Nanobody substitutions at a transferase interface

The target is a transferase, with this sequence: MIAKTAIIHPNVKLGENVTIEDYCIIGSPFKDFNNEETIIGDNAIIRSHTVIYAGNKIGNNFHTGNKANIRELNTIGNNVSIGTLSVVEHHIIIEDDVRIHTQAFIPEYSVLKKNCWIGPNVAMANAKFPKHPEAKKGLLGPTIEENAKIGANATIMPGLTIGKNSLVGAGSVVTKDVPEGIVVAGNPAQILKTIHY

The starting nanobody, numbered sequentially along its chain: DVQLVESGGGLVQAGGSLRLSCAASGFDSDTLNEYWGRQAPGKGREWVSFIYPVIDFIAYASSVKGRFTISRDNAKNTLYLQMNNLKPEDTALYYCAKRVVISNTLRTSWGQGTQVTVSS

Folding the sequences together gives this model.
Amino acid sequence: MIAKTAIIHPNVKLGENVTIEDYCIIGSPFKDFNNEETIIGDNAIIRSHTVIYAGNKIGNNFHTGNKANIRELNTIGNNVSIGTLSVVEHHIIIEDDVRIHTQAFIPEYSVLKKNCWIGPNVAMANAKFPKHPEAKKGLLGPTIEENAKIGANATIMPGLTIGKNSLVGAGSVVTKDVPEGIVVAGNPAQILKTIHY
Amino acid sequence: DVQLVESGGGLVQAGGSLRLSCAASGFDSDTLNEYWGRQAPGKGREWVSFIYPVIDFIAYASSVKGRFTISRDNAKNTLYLQMNNLKPEDTALYYCAKRVVISNTLRTSWGQGTQVTVSS
């Protein structure tokens, strides 16, 4: 079902069997827009009041919650979900099978690798010193490696790598890279143990 | 099943006006929106203006805002583009498009286009 109240801009290509609920806006122009194409694959379910800017290239089986906001020029793989009230900025790479839960913030230039799990209310920062004159030069999104899991309400400081198969405990403030297979928790987050799979 | 035929193109001097028409025939009961696009020689396609009749929403590309006006005549099933204060950079093949929803799928029908050439 594609709602008649949805605005789907001309540069949007949709796959087969899509659901777009009421008051969605798909393919919104952004500053310096140059008719970049927006592509959403088969079987998408886009819940009401979701905004997706132009230039996004999204694979099959894409799902959003309500009021998701996805800025421009991202590459998003297959089987990705982006929860209610979550914000995905621009120039982000999201690989297959990534799950982003409710009210998460993913800053520009982040990389979310295959099958990573972003818990509700996770905040990722992209500037070390907000309002510093050089802040624009220091904008760095984190890299969340394959199968890493970020617990609810965690904070990830700018530019960090969260290692493959690692776990960030709920409510943690992560100030340093997390090695592969490691559990961290706390504020600041500290190593708790090694995960064996 | 929907056929679209554009008309009204031609050669015009800079500062002049043209009115493009797009007549639709065939069955089109599930129309989501209609729009005008253009393609200049050696460039990609770009949208110019679109209309969503259910929500009464109209939009224009920034390059034509204030100069072009989209409208439609429901009785004639015809989409219009009034182009005023034309510039050489408006030279392009202008085409209309109609988008319909069939079985949860968005389908786009295109006209063949009408040439607009603006001389300096």
């Amino acid at each position: 079902m594609i709602a008649k109240t949805a605005i789907i801009h001309p540069n949007v290509k949709l796959g087969e069997n899509v659901t777009i609920e009421d008051y969605c806006i798909i393919g919104s122009p952004f500053k310096d827009f140059n008719n970049e194409e927006t592509i959403i694959g088969d079987n998408a379910i886009i819940r009401s009041h979701t905004v997706i800017y132009a230039g996004n290239k999204i694979g099959n089986n894409f799902h959003t919650g309500n009021k998701a906001n996805i800025r421009e020029l991202n590459t998003i793989g297959n089987n990705v979900s982006i929860g209610t009230l979550s914000v995905v900025e621009h120039h982000i790479i999201i690989e297959d099978d990534v799950r982003i839960h409710t009210q998460a913030f993913i800053p520009e230039y982040s990389v979310l690798k295959k099958n990573c799990w972003i818990g509700p209310n996770v905040a990722m920062a992209n500037a070390k010193f907000p309002k510093h004159p050089e802040a624009k030069k220091g904008l760095l999104g984190p890299t969340i490696e394959e199968n890493a899991k970020i617990g609810a309400n965690a904070t990830i400081m700018p530019g960090l790598t969260i290692g493959k198969n690692s776990l960030v405990g709920a409510g943690s403030v992560v100030t340093k890279d997390v090695p592969e297979g490691i559990v961290v928790a706390g504020n600041p987050a500290q190593i708790l143990k090694t995960i064996h799979y | 099943d929907v056929q679209l035929v554009e008309s009204g193109g031609g050669l015009v001097q800079a500062g002049g006006s043209l009115r493009l028409s797009c007549a639709a025939s065939g069955f089109d009961s599930d129309t989501l929106n209609e729009y005008w696009g253009r393609q200049a020689p050696g460039k990609g396609r770009e949208w110019v203006s679109f209309i969503y009749p259910v929500i009464d929403f109209i939009a224009y590309a920034s390059s034509v805002k204030g100069r072009f006006t989209i409208s439609r005549d429901n009785a004639k099933n015809t989409l219009y583009l009034q182009m005023n204060n034309l510039k050489p950079e408006d030279t392009a093949l202008y085409y209309c498009a109609k988008r319909v929803v069939i079985s949860n799928t968005l389908r786009t029908s295109w006209g063949q286009g009408t040439q607009v050439t603006v001389s300096s």

All structures and changes in binding described here are computer predictions, not laboratory measurements.

1. How would tyrosine in place of the binder's Asp30, a CDR1 residue that only grazes target Lys4, change the interaction? It is predicted to weaken it, so the starting design remains the parent sequence. The variant has no reliably modelled pose, which leaves the cause unclear, though a bulky ring may fit poorly at this edge.

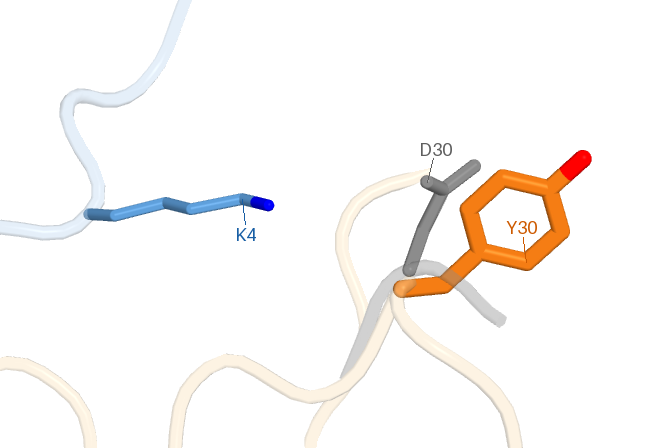
Tyrosine (orange) in place of Asp30 (gray), with target Lys4 (blue). In every panel, a dashed line is a polar contact in that particular model; the text counts only contacts that most of the models share.

2. Is the binder stronger, weaker or unchanged with leucine in place of Tyr35, glutamate in place of Phe57, glutamine in place of Arg99 and serine in place of Asn104? Tyr35 rests on target Pro10 and Phe57 on target Ile7. Arg99 hydrogen-bonds to the target backbone at Ile8 and His9, as Asn104 does at Met1, Asn17 and Val18. The prediction is a much weaker binder, with no dependable pose. A charge beside the target's nonpolar Ile7 could be costly, but the four effects cannot be separated.

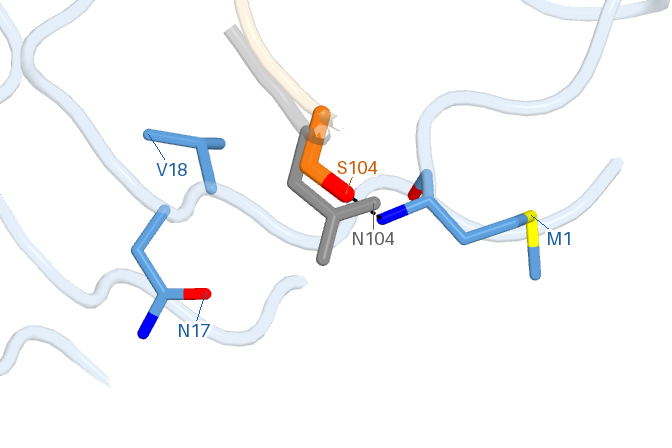
Serine in place of Asn104, with target Met1, Asn17 and Val18.

3. What do tyrosine in place of Phe57, which lies against target Ile7, and lysine in place of Arg107, which has no lasting target contact, do to affinity? They leave predicted affinity about unchanged and are not kept. Tyr57 preserves the ring contact with Ile7 and Lys107 stays unengaged, which probably explains the tolerance.

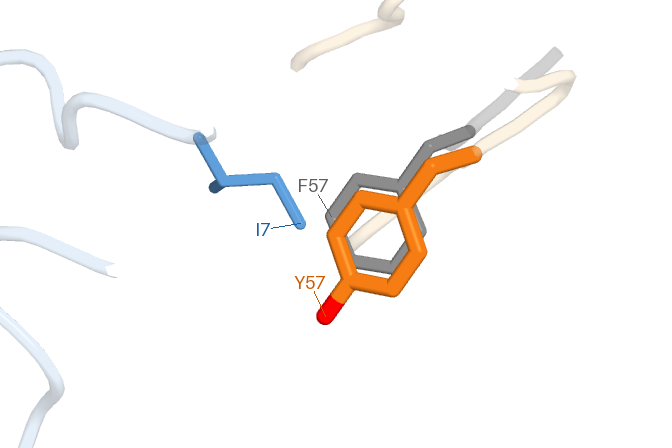
Tyrosine in place of Phe57, with target Ile7.

4. How would asparagine in place of Thr105 and tyrosine in place of Arg107, both in CDR3, change the interaction? Thr105 hydrogen-bonds to target Glu16, while Arg107 has no steady partner. They likely wouldn't change modelled binding, and the parent sequence stands. Asn105 leans on Glu16 and bonds to the backbone of target Asn17, apparently trading one polar contact for another. Tyr107 finds no partner.

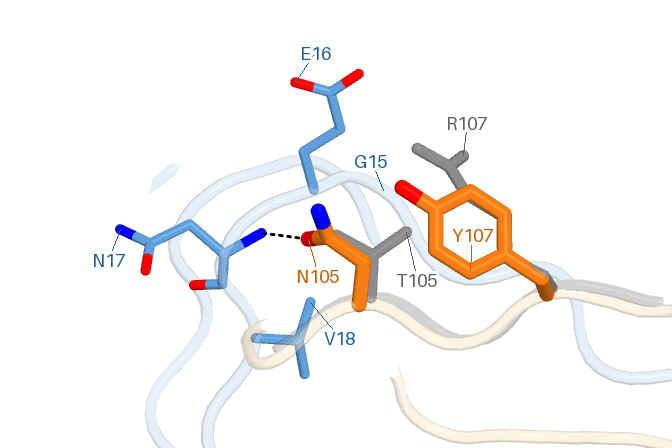
Asparagine in place of Thr105 and tyrosine in place of Arg107, with target Glu16 and Asn17.

5. Does leucine in place of Ile55, a CDR2 residue touching target Thr5 and Ile7, give a stronger binder, a weaker one or no change? Essentially no change is predicted, and the variant is set aside. Leucine touches the same residues, as seems reasonable for a nonpolar side chain of equal size.

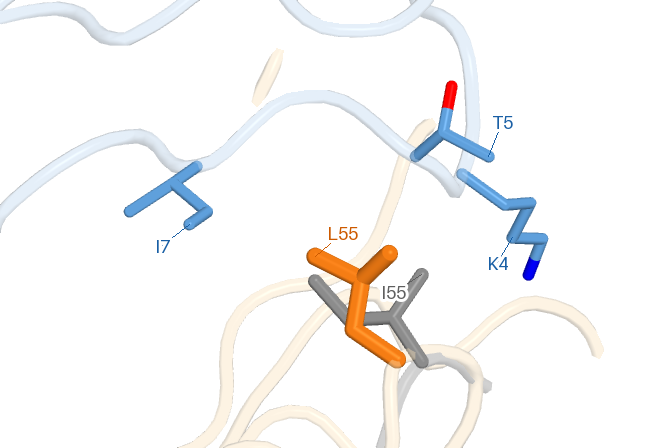
Leucine in place of Ile55, with target Lys4, Thr5 and Ile7.

6. What does histidine in place of Tyr52 do to affinity? This CDR2 tyrosine covers target Ile7 and Ile8 and hydrogen-bonds to the Ile8 backbone. The substitution raises predicted affinity and enters the parent sequence. His52 still touches Ile7 but bonds to the target backbone at Lys4 and Ala6, which its smaller ring may be better placed to reach. Elsewhere, framework Trp47 gains contact with target Phe33, and binder Phe57 takes over from Phe50 against target His9.

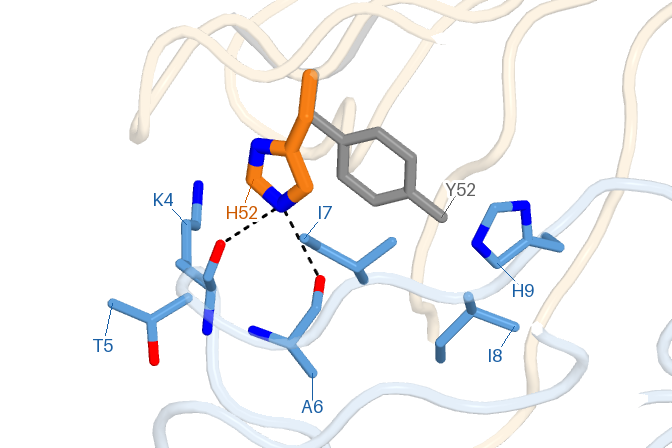
Histidine in place of Tyr52, with target Lys4, Ala6, Ile7 and Ile8.

7. How would glutamine in place of Arg99 and isoleucine in place of Val101 change the interaction? In CDR3, Arg99 bonds to the backbone of target Ile8 and His9, and Val101 meets target Ile2. Little change in binding is predicted, so neither is adopted. Ile101 keeps the Ile2 contact, while Gln99 only brushes the target. A new salt bridge from binder Asp30 to target Lys4 and a bond from binder Asn33 to the Ile8 backbone may compensate.

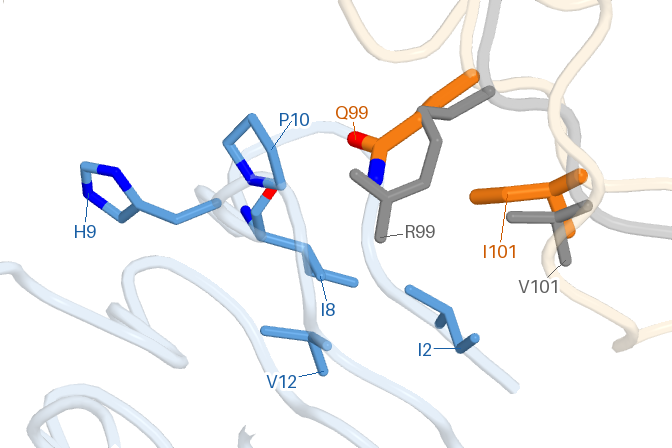
Glutamine in place of Arg99 and isoleucine in place of Val101, with target Ile2, Ile8, His9 and Pro10.

8. Is binding stronger, weaker or unchanged with isoleucine in place of Leu32, leucine in place of Tyr35, alanine in place of Arg99 and glutamate in place of Val101? Leu32 touches target Lys4 and Ile8, Tyr35 target Pro10, Arg99 the target backbone, and Val101 target Ile2. Computed binding is far weaker. Leu35 and Ala99 lose hold of the target, although Ile32 meets its Ile2 and Ile8, and Glu101 touches its Met1 and bonds to its Ile2 backbone. The shorter side chains at 35 and 99 may leave a gap, but no single substitution can be blamed.

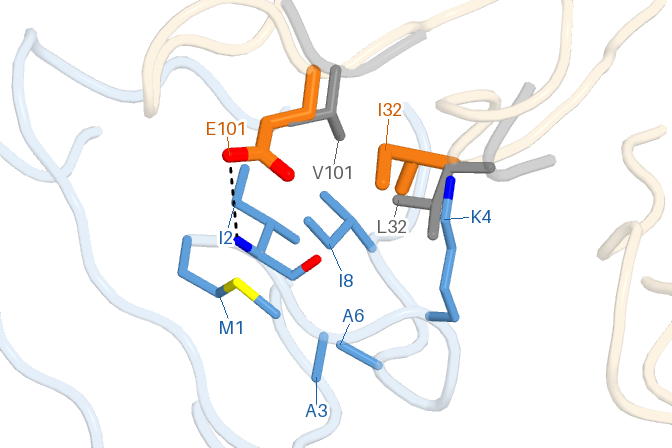
Isoleucine in place of Leu32 and glutamate in place of Val101, with target Met1, Ile2, Lys4 and Ile8.

9. What does phenylalanine in place of Asn33, a CDR1 residue just within reach of target Ile8, do to affinity? It lowers predicted affinity sharply. The ring settles against Ile8, while binder Arg99 loses its bond to that residue's backbone and gains one at target Pro10. The added bulk may disturb a spot better suited to backbone hydrogen bonding.

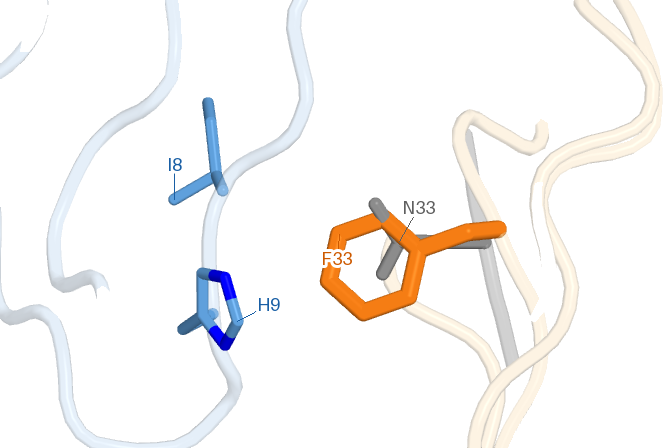
Phenylalanine in place of Asn33, with target Ile8 and His9.

10. How would isoleucine in place of Tyr35, glutamine in place of Val54, leucine in place of Val101 and isoleucine in place of Leu106 change the interaction? On the target, Tyr35 touches Pro10, Val54 skims Lys4, Val101 meets Ile2, and Leu106 spans Ile8 and Leu14. They are expected to weaken it. Ile35 and Leu101 keep their partners, Gln54 rests on Lys4, and Ile106 exchanges Leu14 for Ile2. With most contacts surviving, there is no obvious explanation.

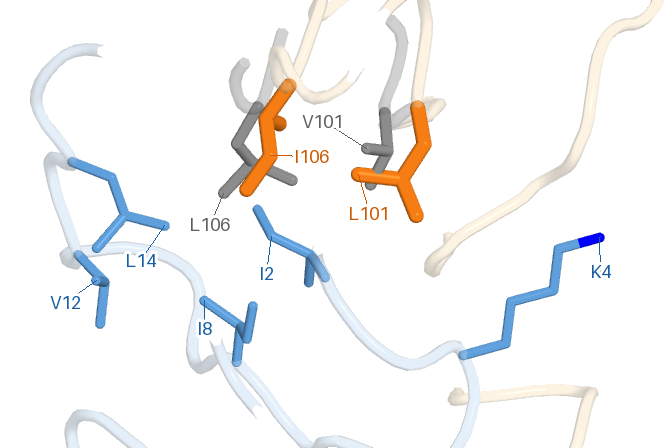
Isoleucine in place of Leu106 and leucine in place of Val101, with target Ile2, Ile8 and Leu14.

11. Do proline in place of Asp30 and histidine in place of Phe50 make the binder stronger, weaker or no different? Asp30 grazes target Lys4, and Phe50 in CDR2 covers target Ile7, Ile8 and Pro10. The binder is predicted to be weaker. His50 keeps Pro10 and hydrogen-bonds to target His9 but leaves both isoleucines, and Pro30 makes no stable contact. Either lost nonpolar packing or a stiffened CDR1 could be responsible.

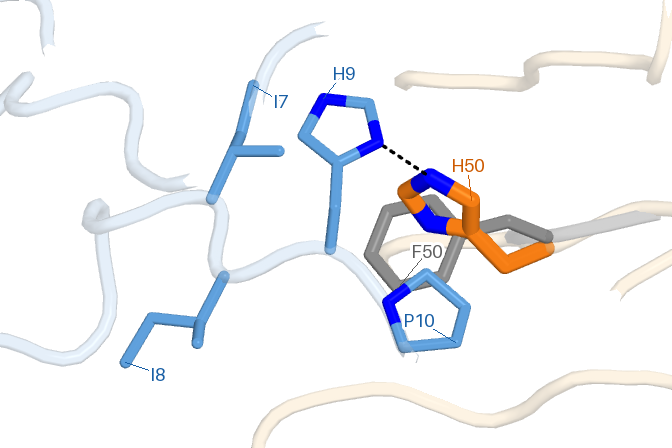
Histidine in place of Phe50, with target Ile7, Ile8, His9 and Pro10.

12. What do glutamine in place of His52 and glycine in place of Asn104 do to affinity? His52 touches target Ile7 and bonds to the target backbone at Lys4 and Ala6, as Asn104 does at Met1. They raise computed affinity, and both join the parent sequence. Gln52 keeps the backbone bonds, while Gly104 hardly reaches the target. Binder Asn33 now bonds to target Ile8, and the backbone of binder Trp47 to target Asn35. A flexible amide may let the surfaces settle together, though this variant alone cannot divide the credit.

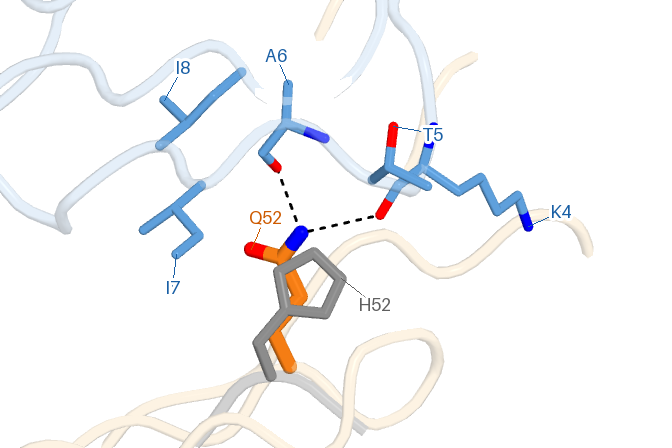
Glutamine in place of His52, with target Lys4, Ala6 and Ile7.

13. How would asparagine in place of Asp30, now salt-bridged to target Lys4, and tyrosine in place of Phe57, which rests on target Ile7, change the interaction? Predicted binding stays about the same, as does the parent sequence, which takes up neither. Tyr57 holds Ile7, Asn30 lets go of Lys4, and binder Gly104 gains a backbone bond with target Val18. The salt bridge therefore seems dispensable.

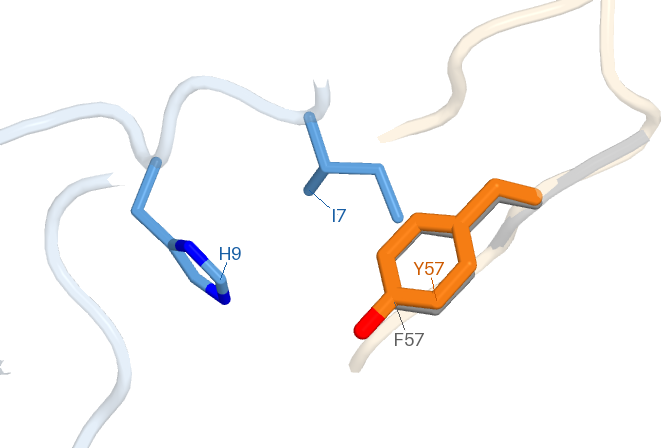
Tyrosine in place of Phe57, with target Ile7 and His9.

14. Is the binder stronger, weaker or unchanged with phenylalanine in place of Asn33, leucine in place of Phe50, and tyrosine in place of both Phe57 and Arg99? Asn33 and Arg99 bond to the target backbone around Ile8, Phe50 covers target Ile7, His9 and Pro10, and Phe57 shares Ile7. It is predicted to be much weaker. No trustworthy pose emerges, but phenylalanine at binder position 33 is a plausible contributor, given its effect alone in variant 9.

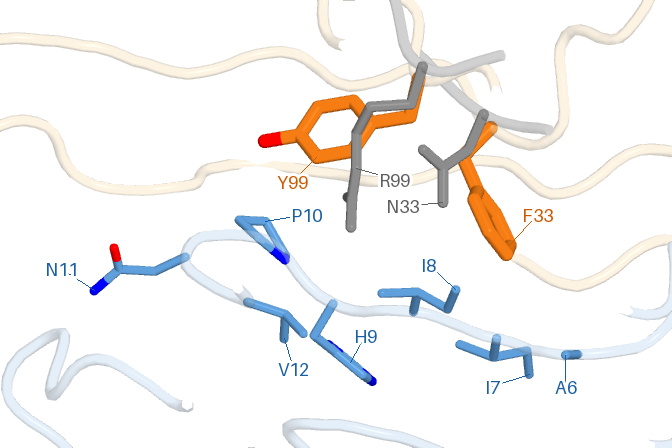
Tyrosine in place of Arg99 and phenylalanine in place of Asn33, with target Ile8, His9 and Pro10.

15. What does asparagine in place of both Asp30 and Gln52 do to affinity? Asp30 pairs with the charge of target Lys4, and Gln52 bonds to the target backbone at Lys4 and Ala6. Predicted affinity falls steeply. Asn30 loses the salt bridge, and although Asn52 keeps the backbone bonds, binder Asn33, Trp47 and Phe50 each lose a contact. Since variant 13 tolerates Asn30, the likelier cause is that the shorter amide at 52 pulls its neighbours out of position.

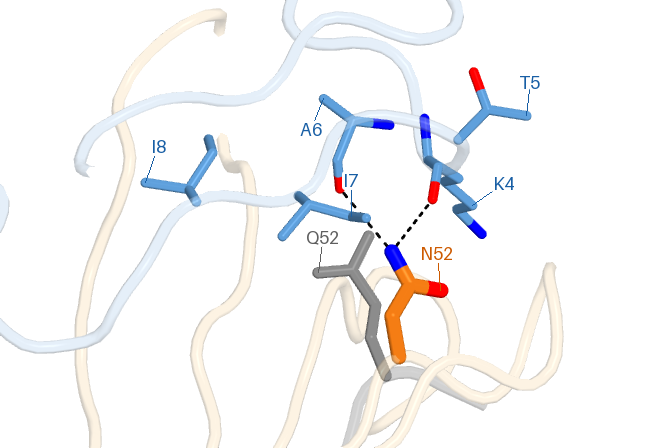
Asparagine in place of Gln52, with target Lys4, Thr5 and Ala6.

16. How would histidine in place of Gln52, the partner of the target backbone at Lys4 and Ala6, change the interaction? It would weaken the modelled interaction, so glutamine stays. His52 makes the same bonds and touches target Ile7, but binder Phe50, Val54 and Thr105 lose contacts with target His9, Lys4 and Glu16, respectively. With Gly104 held constant, this isolates an advantage for glutamine, perhaps its flexibility.

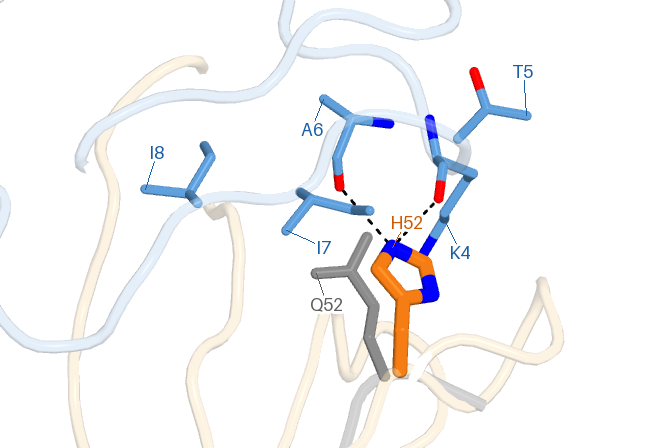
Histidine in place of Gln52, with target Lys4, Ala6 and Ile7.

17. Is binding stronger, weaker or unchanged with glycine in place of Asn33, leucine in place of Ile55, tyrosine in place of Phe57 and glutamine in place of Arg99? Asn33 and Arg99 bond to the target backbone around Ile8, Ile55 touches target Thr5 and Ile7, and Phe57 also meets Ile7. Predicted binding is stronger, and all four are kept. Leu55 additionally reaches target Tyr23, Tyr57 hydrogen-bonds to target His9, and Gln99 bonds to the Ile8 backbone. Gly33 has no steady contact but may make room for Gln99. The other three each appear in earlier neutral variants, so the gain could come from glycine or from the combination.

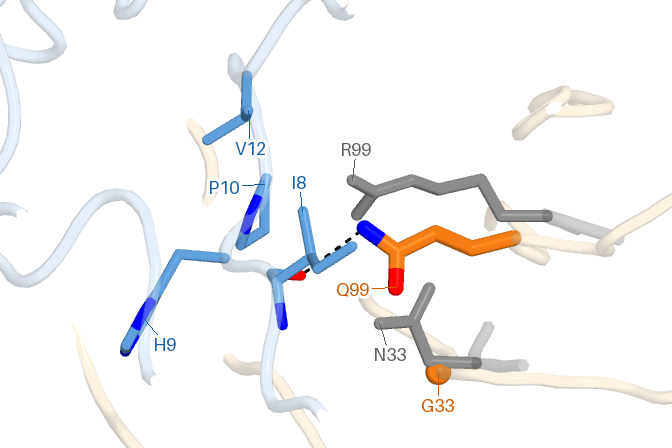
Glutamine in place of Arg99 and glycine in place of Asn33, with target Ile8, His9 and Pro10.

Variant 17 is the best design overall and is predicted to bind far better than the start, with a confidently modelled interface. It carries Gly33, Gln52, Leu55, Tyr57, Gln99 and Gly104.

Its sequence: DVQLVESGGGLVQAGGSLRLSCAASGFDSDTLGEYWGRQAPGKGREWVSFIQPVLDYIAYASSVKGRFTISRDNAKNTLYLQMNNLKPEDTALYYCAKQVVISGTLRTSWGQGTQVTVSS

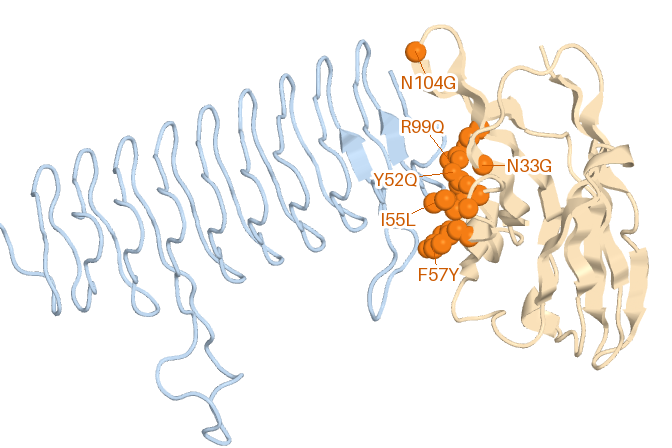
The final complex, with the target pale blue, the binder pale orange and side chains that differ from the start as orange spheres.

What does this target want from a binder? The predictions favor hydrogen bonds to the backbone of its N-terminal loop, surrounded by nonpolar packing. The clearest preference is at binder position 52, where glutamine, bonded to target Lys4 and Ala6, outperforms histidine, which outperforms tyrosine. Position 99 can reach the backbone of target Ile8 with arginine or, in the final setting, glutamine.

Around those bonds, the favored design sets aromatic Tyr35, Trp47 and Phe50 against target Pro10, and Leu55 and Tyr57 against target Ile7. Its aliphatic Leu32, Val101 and Leu106 cover the target's Ile2, Ile8 and Leu14.

The predictions argue against a bulky ring at binder position 30 or 33. Less certainly, because these substitutions come with others, they also disfavor asparagine at 52, aliphatic replacements for Tyr35, loss of Phe50, alanine or tyrosine at 99, and glutamate at 57 or 101.